Designing a minibinder against agmatinase from Candidatus Jorgensenbacteria

Target sequence: MYNPELGEEVQELVKIATLPSVSGAREDIGETAAKWTDKFLISLGGEHSITPELVKPFLKRYPNLSVLQIDAHTDMRDEWEGSKNSHACAMRRVQELGVRNIVQVGIRNTAKEEQQYLKLENIFLGDTYELNRILTKLTTDVYLTFDVDGLDVSTMPATGTPEPGGLSYRQALEIIKAVAQKKNLVAADFVELSPIKNVPAYDFLVAKLIYSLISYCHAKT

Starting binder sequence: LKGKKMSPKLERLKSEKGRDLLRITIHNTWIDEKGKKRAKDEIIDFELPEKGELSVSMAAVEFVN

Predicted complex (target, then binder):
């Protein structure tokens, strides 16, 4: 049994509450997240379609919230296969919530139907980016949505549509470190991981990204 | 360099319900107000996603200084 008597000068302290999993109704995801907007909320999900519900309570708390999307795909379709709530529509739904600044990094797939919704100066293709330009396009308060397919296929094959020409692990660390340390990163989600049976390496890669992100936020100096 | 920021302990486990879990263990260390060295583990348990399921696993993090 641990006694958490804390010295205020010690820099290695975090407190963590694992929350009950949420499944089924999309609205229940948002209601659960809304209880924790005063903490750094980290979410591990399947489909990217969870992201609009996770963003919503943070936008309410932080009216000038920007979103950083790490992804191979822009996800700005208004509708896909008869649904506005498809994974391919997730960022269009975030935009409809009123998020004015969406910065997209790792992009190498976009559809003709999305073009009317894109802000091209906020899009960084494949493994090309400049940290200062990313940071300039974000507002002070940032929500990170990390689609694992933003990573190159050689790094992250454990996803539905792995793509060549993506970010390396170290490039992803560089980007999330910069945002964690230069902005107020209020929450993050990691999505589109499709675990490979008996191959835990890519699950652990995501865990390392999450741990690194927590560490960068903690070490903010 | 290597000892300054230790790697977390990472585990694949089964929940009581038989779901795959990804466990991240963070080992905190500090010096308390009496000058004593203390340690505590903080644990994150994420349920891994399953195909076709609309679900999310969350952890709330508070930074203490």
């Amino acid at each position: 049994m641990y006694n958490p008597e804390l010295g205020e000068e010690v820099q290695e302290l975090v407190k963590i509450a694992t929350l009950p999993s949420v499944s089924g109704a999309r609205e229940d995801i948002g209601e659960t997240a809304a209880k924790w907007t005063d903490k750094f909320l980290i979410s591990l999900g399947g489909e990217h379609s969870i992201t609009p519900e996770l963003v919503k309570p943070f936008l309410k708390r932080y009216p000038n919230l920007s979103v950083l999307q790490i992804d191979a795909h822009t996800d700005m379709r208004d509708e896909w296969e008869g649904s506005k709530n498809s994974h391919a529509c997730a960022m269009r739904r975030v935009q409809e919530l009123g998020v004015r600044n969406i910065v997209q990094v790792g992009i190498r797939n976009t559809a003709k139907e999305e073009q009317q919704y894109l802000k091209l100066e906020n899009i960084f293709l494949g493994d090309t980016y400049e940290l200062n330009r990313i940071l300039t396009k974000l507002t002070t308060d940032v929500y990170l949505t990390f689609d694992v397919d933003g990573l190159d296929v050689s790094t992250m094959p454990a996803t539905g549509t792995p793509e060549p020409g993506g970010l390396s692990y170290r490039q992803a660390l560089e980007i999330i470190k910069a945002v964690a340390q230069k902005k107020n990163l209020v929450a993050a989600d990691f999505v589109e991981l499709s675990p490979i049976k008996n191959v835990p390496a890519y699950d652990f890669l995501v865990a390392k990204l999450i741990y690194s992100l927590i560490s960068y936020c903690h070490a903010k100096t | 360099l290597k000892g300054k920021k230790m790697s977390p302990k990472l585990e694949r486990l089964k929940s009581e319900k038989g779901r795959d879990l990804l466990r991240i263990t963070i080992h905190n260390t500090w010096i308390d107000e009496k000058g004593k060295k203390r340690a505590k583990d903080e644990i994150i348990d994420f349920e891994l996603p399953e195909k076709g399921e609309l679900s999310v696993s969350m952890a709330a993090v508070e930074f203490v200084n």

All structures and binding outcomes described here were computed rather than measured.

1. A39L+D45E+S57Q+E62L yielded a binder predicted to grip the target less firmly than its parent, the starting design. On binder strand 4, Q57 kept the serine's backbone hydrogen bond with target L44, added a bond to the backbone of target L19 and touched target S21. Binder positions 45 and 62 kept their contacts, and position 39 still had no steady partner, although binder F46 lost target I42. These contacts did not clearly explain the decline, and the edits were dropped.

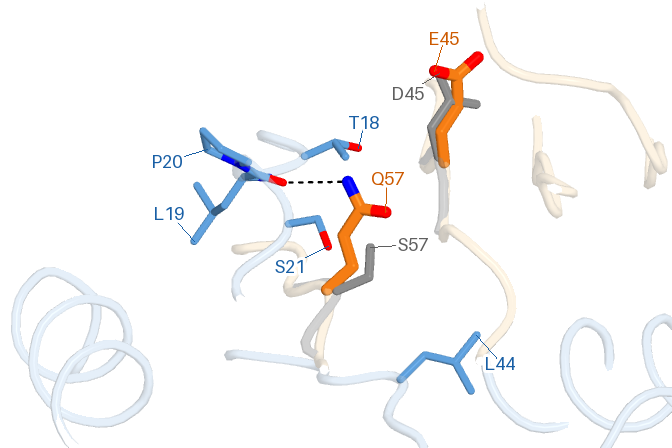
S57Q and D45E near target T18, L19, S21 and L44, with old side chains in gray, new ones in orange and target residues in blue. Only one of the repeated predictions is pictured each time, with dashes for its possible hydrogen bonds; the text counts only contacts that most of the models share.

2. For L10F, predicted affinity was improved. The leucine on binder strand 1 had rested against F204, A207 and K208 of a target helix. Phenylalanine kept these neighbors and also reached target Y211, so the larger ring probably covered this mostly nonpolar helix face more fully. Elsewhere, binder K4 gained target L13 and binder M6 gained target H218, while binder N28 lost its hydrogen bond to target V14. The L10F mutant became the parent.

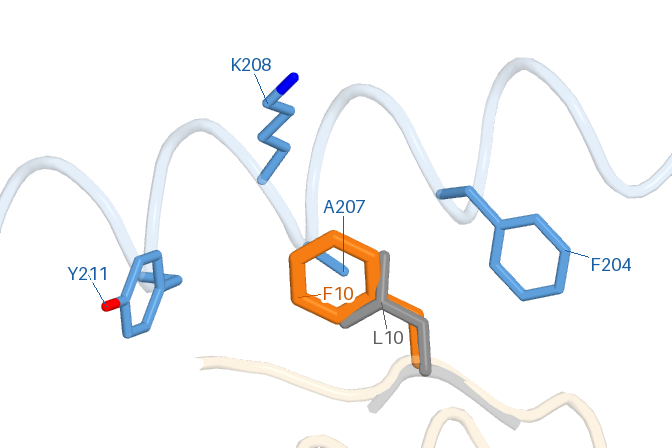
L10F beside target F204, A207, K208 and Y211.

3. S57Y against the parent gave the advantage in predicted binding to the parent. There, the binder's serine hydrogen-bonded to target S21, whereas tyrosine only leaned against it. Binder D45 and E47 also lost their hydrogen bonds to target T18 and S21, which suggested that a bulky residue here disturbed the way strand 3 met the target. Serine was kept.

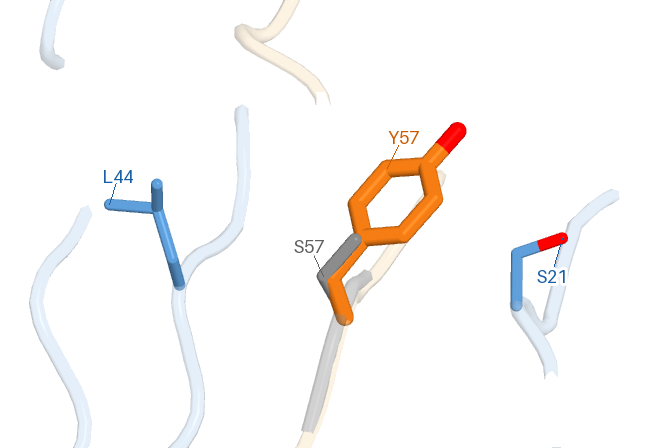
S57Y with target S21 and L44.

4. The P8W+L22W+E47T+V56Y edits compromised predicted affinity. Both tryptophans touched more of the target than the residues they replaced, but binder F10 lost target K208 and Y211, both of which W8 now contacted. Binder T47 lacked the glutamate's hydrogen bond to target S21, and binder Y56 lost the valine's packing against target S43 and I50. Large rings may have displaced useful contacts, though no single edit could be blamed. None was retained.

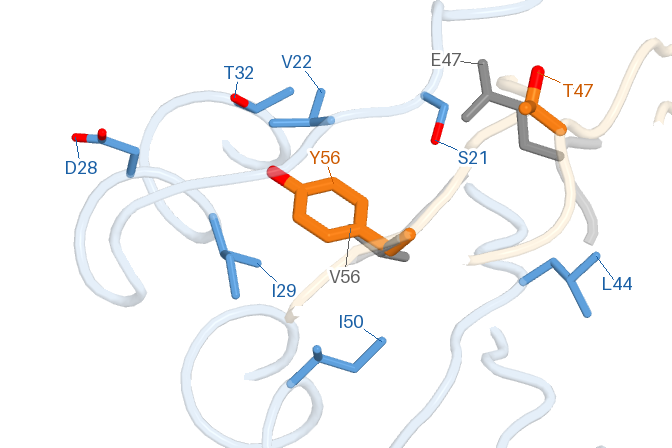
V56Y and E47T among target S21, V22, I29 and I50.

5. With P8A in place, the binder was expected to bind as before. Alanine on strand 1 lay against target Y211 just as proline had, and neighboring binder S7 gained a backbone hydrogen bond to that tyrosine. The proline ring thus seemed dispensable, but removing it brought no advantage, and the parent stayed.

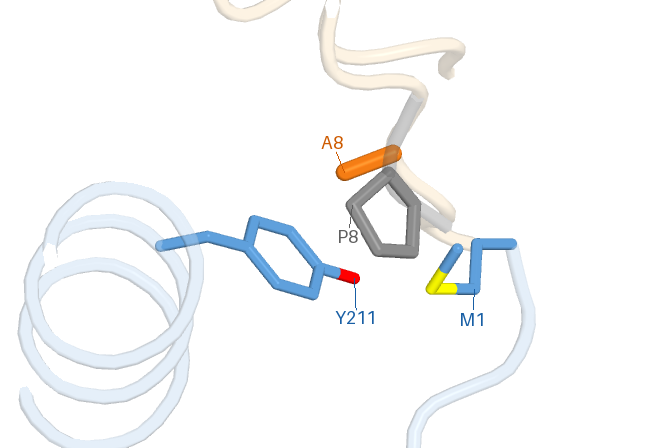
P8A with target M1 and Y211.

6. E47D yielded a binder predicted to hold the target just as firmly as the parent. Aspartate kept the charge on strand 3 but, being a methylene shorter, lost the hydrogen bond to target S21 and only grazed target L44. That bond apparently contributed little on its own. The edit was not carried forward.

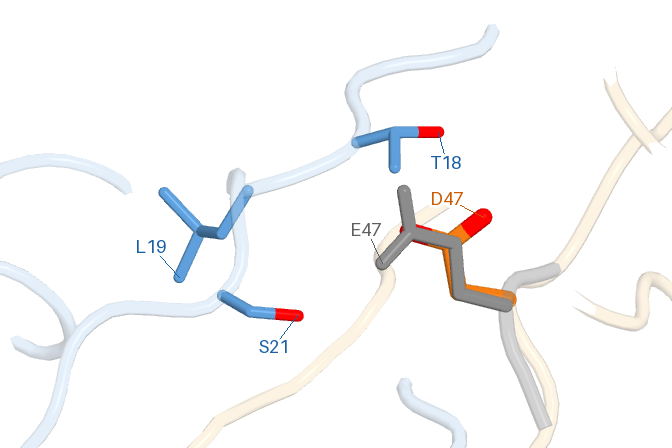
E47D near target T18, L19 and S21.

7. For I44N, computed affinity was reduced. The isoleucine on binder strand 3 had made a hydrophobic contact with target I16. Asparagine still touched I16 and added a hydrogen bond to target T18, but binder I43 lost its backbone bond to that threonine. The new polar contact probably could not repay this loss together with the poorer match to a nonpolar neighbor. Isoleucine stayed.

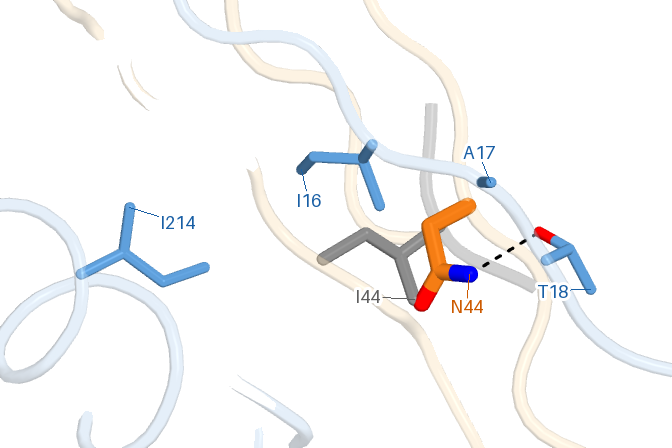
I44N beside target I16, A17, T18 and I214.

8. I26E+T29M+I44F+S57Q against the parent gave the parent a large advantage in modelled binding. On binder strand 2, I26 had lain against target Y211 and I214, and glutamate kept only Y211. Binder F44 still met target I16, binder M29 had no steady contact, and binder Q57 exchanged a hydrogen bond to target S21 for one to the backbone of target L19. A charge on a hydrophobic surface was a plausible cost, since a carboxylate must shed water to sit there. However, every mutant with a larger residue at position 57 had fared worse, so I26E could not be singled out. The set was discarded.

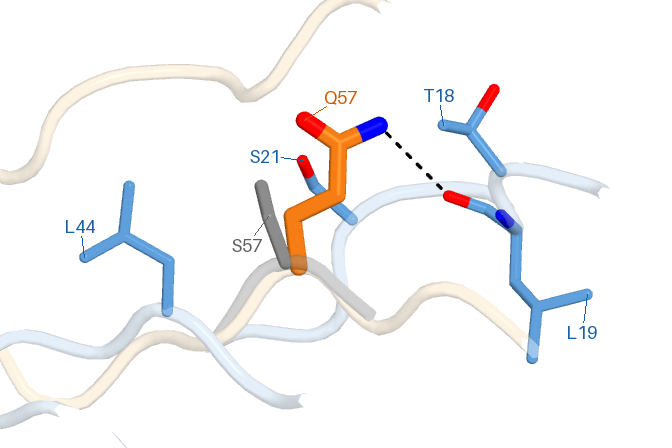
S57Q with target T18, L19, S21 and L44.

9. The N65T edit left predicted affinity intact. The binder's terminal asparagine had no stable partner, while threonine touched target T221. A small contact between chain ends, which are often mobile, may have been worth little. The parent was unchanged.

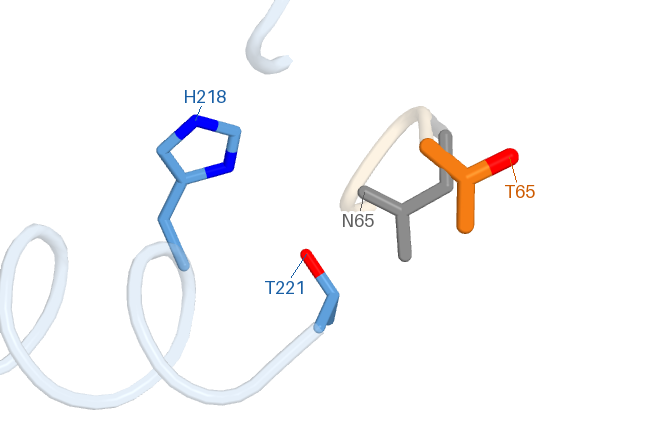
N65T near target H218 and T221.

10. Once S7V was introduced, the binder was predicted to bind as it had before. Serine and valine at this strand 1 position both merely brushed target Y211, so the added hydrophobic surface probably had little to bury itself against. Serine was retained.

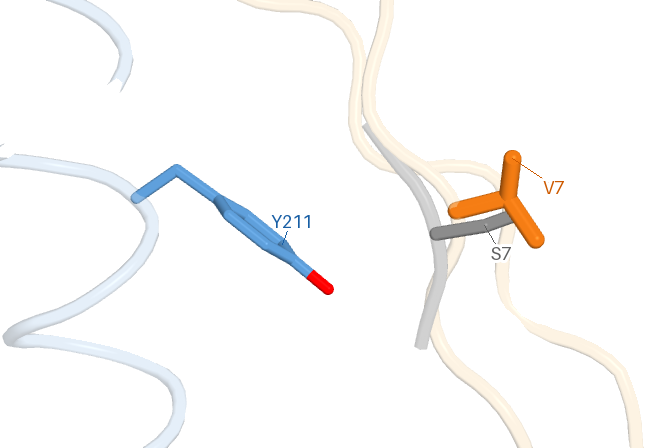
S7V beside target Y211.

11. A59F+V61E+F63E+N65L yielded a binder predicted to grip far less firmly than the parent. On strand 4, binder V61 and F63 had together covered a largely hydrophobic patch formed by target V14, I16, F40, I214, C217 and H218. Binder E61 hydrogen-bonded to target H218 but lost I16 and I214, and binder E63 left the patch for a salt bridge with target K15. Binder residues 63 and 65 now paired with the backbone of target K15 and L13, as residues 62 and 64 had done in the starting design, suggesting that the strand's end had slipped in register. The likeliest reading was that losing the nonpolar anchors outweighed the new contacts, including those of binder F59 with target I16, I42, I210 and I214. The edits were not tested separately, and all were dropped.

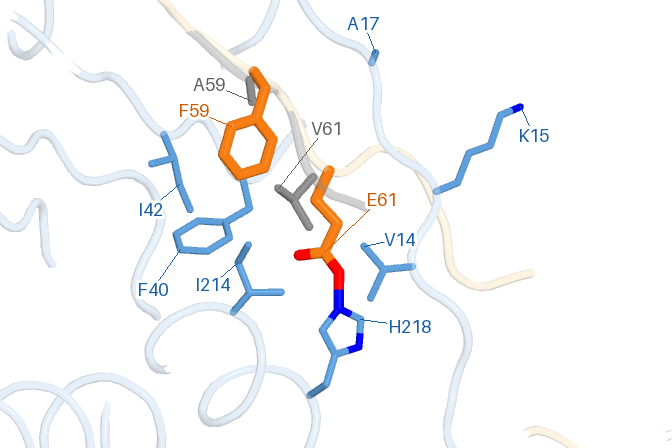
V61E and A59F among target V14, F40, I42, I214 and H218.

12. For L54M, predicted affinity was unaltered. In the binder loop before strand 4, methionine lay against target R26 as leucine had, although the backbone hydrogen bond with target G24 disappeared. The similarly sized nonpolar side chains seemed interchangeable, and the parent kept leucine.

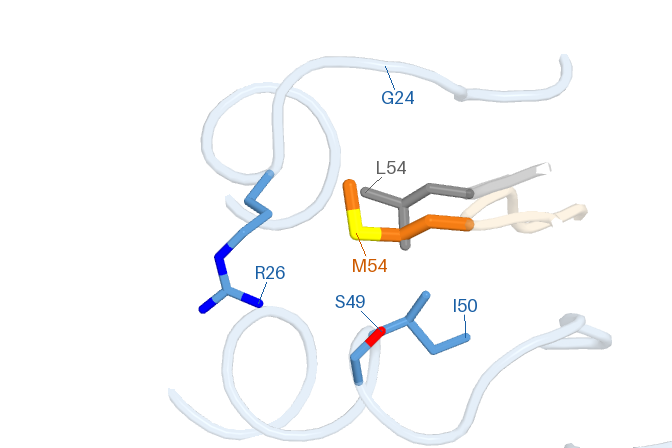
L54M near target G24, R26, S49 and I50.

13. F46W against the parent was a tie in predicted binding. Phenylalanine on binder strand 3 had contacted target I42, L44 and I210. Tryptophan gave up I42, reached target F190, L193 and V206, and hydrogen-bonded to the backbone of target G45. Meanwhile, binder L48 lost target P195 and D203, and binder D45 lost its bond to target T18. The larger ring's gains were perhaps cancelled by its neighbors' losses, and it was not adopted.

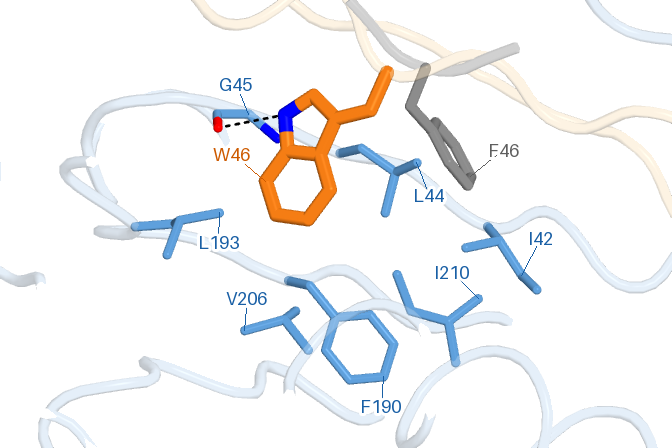
F46W among target I42, L44, G45, F190, L193, V206 and I210.

14. The D45N edit preserved computed affinity. This strand 3 residue bonded to target T18 through its own backbone, which asparagine did equally well. With the side chain uninvolved in that bond, its charge appeared unimportant. Aspartate remained.

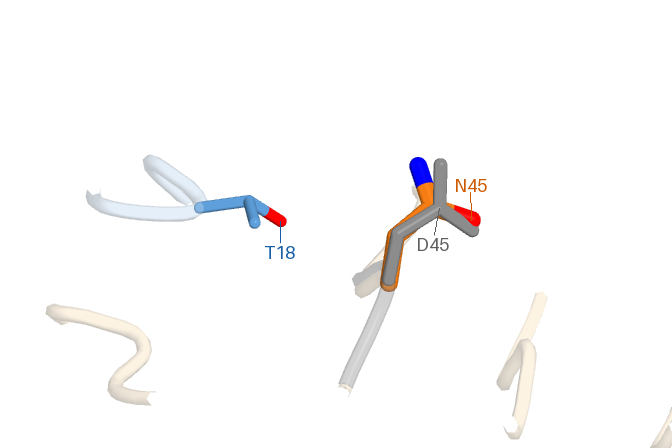
D45N beside target T18.

15. With K4P+L54N+M58F+V64N in place, the binder was expected to bind about as tightly as before. On strand 4, binder F58 kept target L19, T32, L41 and L54, and traded target I29 for V22 and S43. In the loops, binder P4 lost target H218 but gained V10 and E12, binder N54 lost target R26, and binder N64 only skimmed target Q11 to L13, without the valine's backbone bond. The edits could have been individually neutral or mutually offsetting. The parent remained the L10F design.

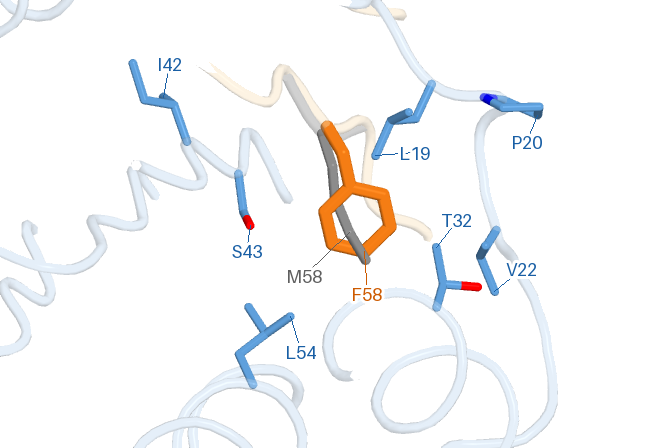
M58F among target L19, V22, T32, S43 and L54.

16. M6L+N28Q+L54V+V64N yielded a binder predicted to grip the target more firmly than the parent. On strand 1, binder L6 gave up target S215 and gained L13, while keeping V14, Y211 and H218. On strand 2, binder N28 had only touched target L13, whereas the longer Q28 lay against both L13 and V14 and hydrogen-bonded to their backbone. Binder V54 kept its predecessor's contacts and added target E47. Binder N64 exchanged the valine's packing for contact with target Q11 and a hydrogen bond to the backbone of target E12, while still pairing with target L13. Closer engagement of target Q11 to V14 plausibly helped, but no edit earned the credit alone, and V64N had also appeared in the preceding tie. This mutant became the parent.

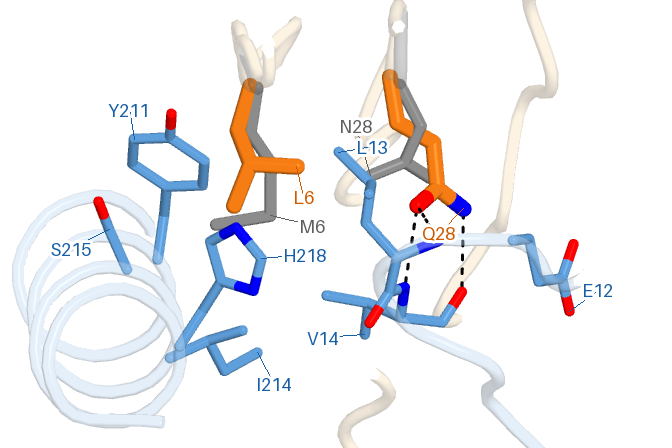
M6L and N28Q near target E12, L13, V14, Y211 and H218.

17. For K34M, modelled affinity was unchanged from that of the new parent. Neither lysine nor methionine in this binder loop made lasting contact with the target, which probably explained the indifference. Lysine was kept.

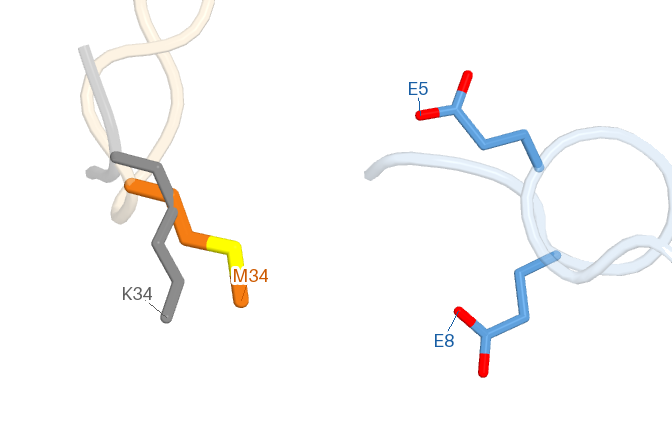
K34M with target E5 and E8.

18. Q28K against the parent left the predicted advantage with the parent. Lysine still touched target L13 and bonded to the backbone of target V14, but lost the hydrogen bond to L13 and the packing against V14. Binder L6 also lost target L13. An amide can both donate and accept hydrogen bonds, whereas lysine's charged amine only donates, so glutamine's combination of reach and chemistry probably suited this stretch of backbone better. The edit was rejected.

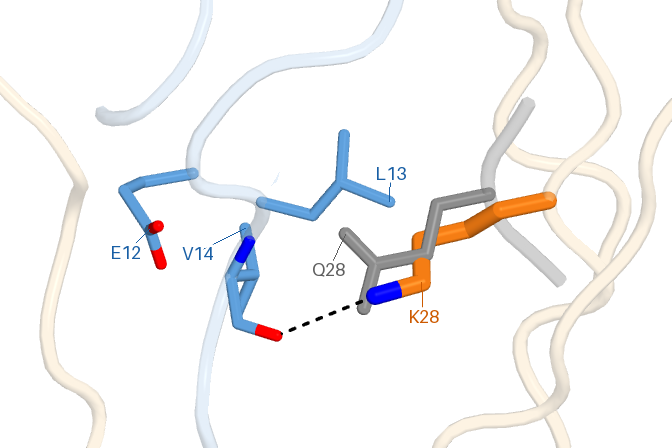
Q28K beside target E12, L13 and V14.

The best design by prediction was mutant 16, which carried M6L+L10F+N28Q+L54V+V64N relative to the start.

Final binder sequence: LKGKKLSPKFERLKSEKGRDLLRITIHQTWIDEKGKKRAKDEIIDFELPEKGEVSVSMAAVEFNN

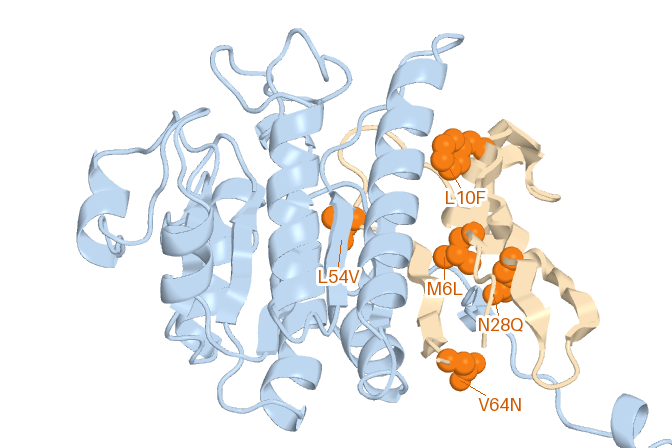
The whole final complex, with the target in pale blue, the binder in pale orange and the side chains that differ from the start as orange spheres.

The predictions favored a binder whose strand 4, residues 56 to 63, paired with target backbone on both sides and anchored itself with nonpolar side chains. Binder V56 and M58 covered the region around target L19, I29, L41 and I50, while binder V61 and F63 covered the patch around target F40 and I214. Hydrophobic binder residues L22, I24, I26, I44 and F46 extended this surface, and position 46 tolerated tryptophan. The only gain traced to a single edit came from an aromatic ring at binder position 10, spanning target F204 to Y211. Along the backbone of target L13 and V14, the predictions preferred glutamine to lysine at binder position 28, and the best design combined it with L6, V54 and N64.

The predictions argued against a bulky residue in place of binder S57 and against polar asparagine at position 44. Less directly, because the evidence came from combined edits, they disfavored acidic residues at binder positions 26, 61 and 63, and large rings added together at 8, 22 and 56. Single edits at the periphery, or where only the backbone made contact, changed little. Extra contacts alone were a poor guide, as they often came at the expense of a neighbor's packing or backbone hydrogen bonds.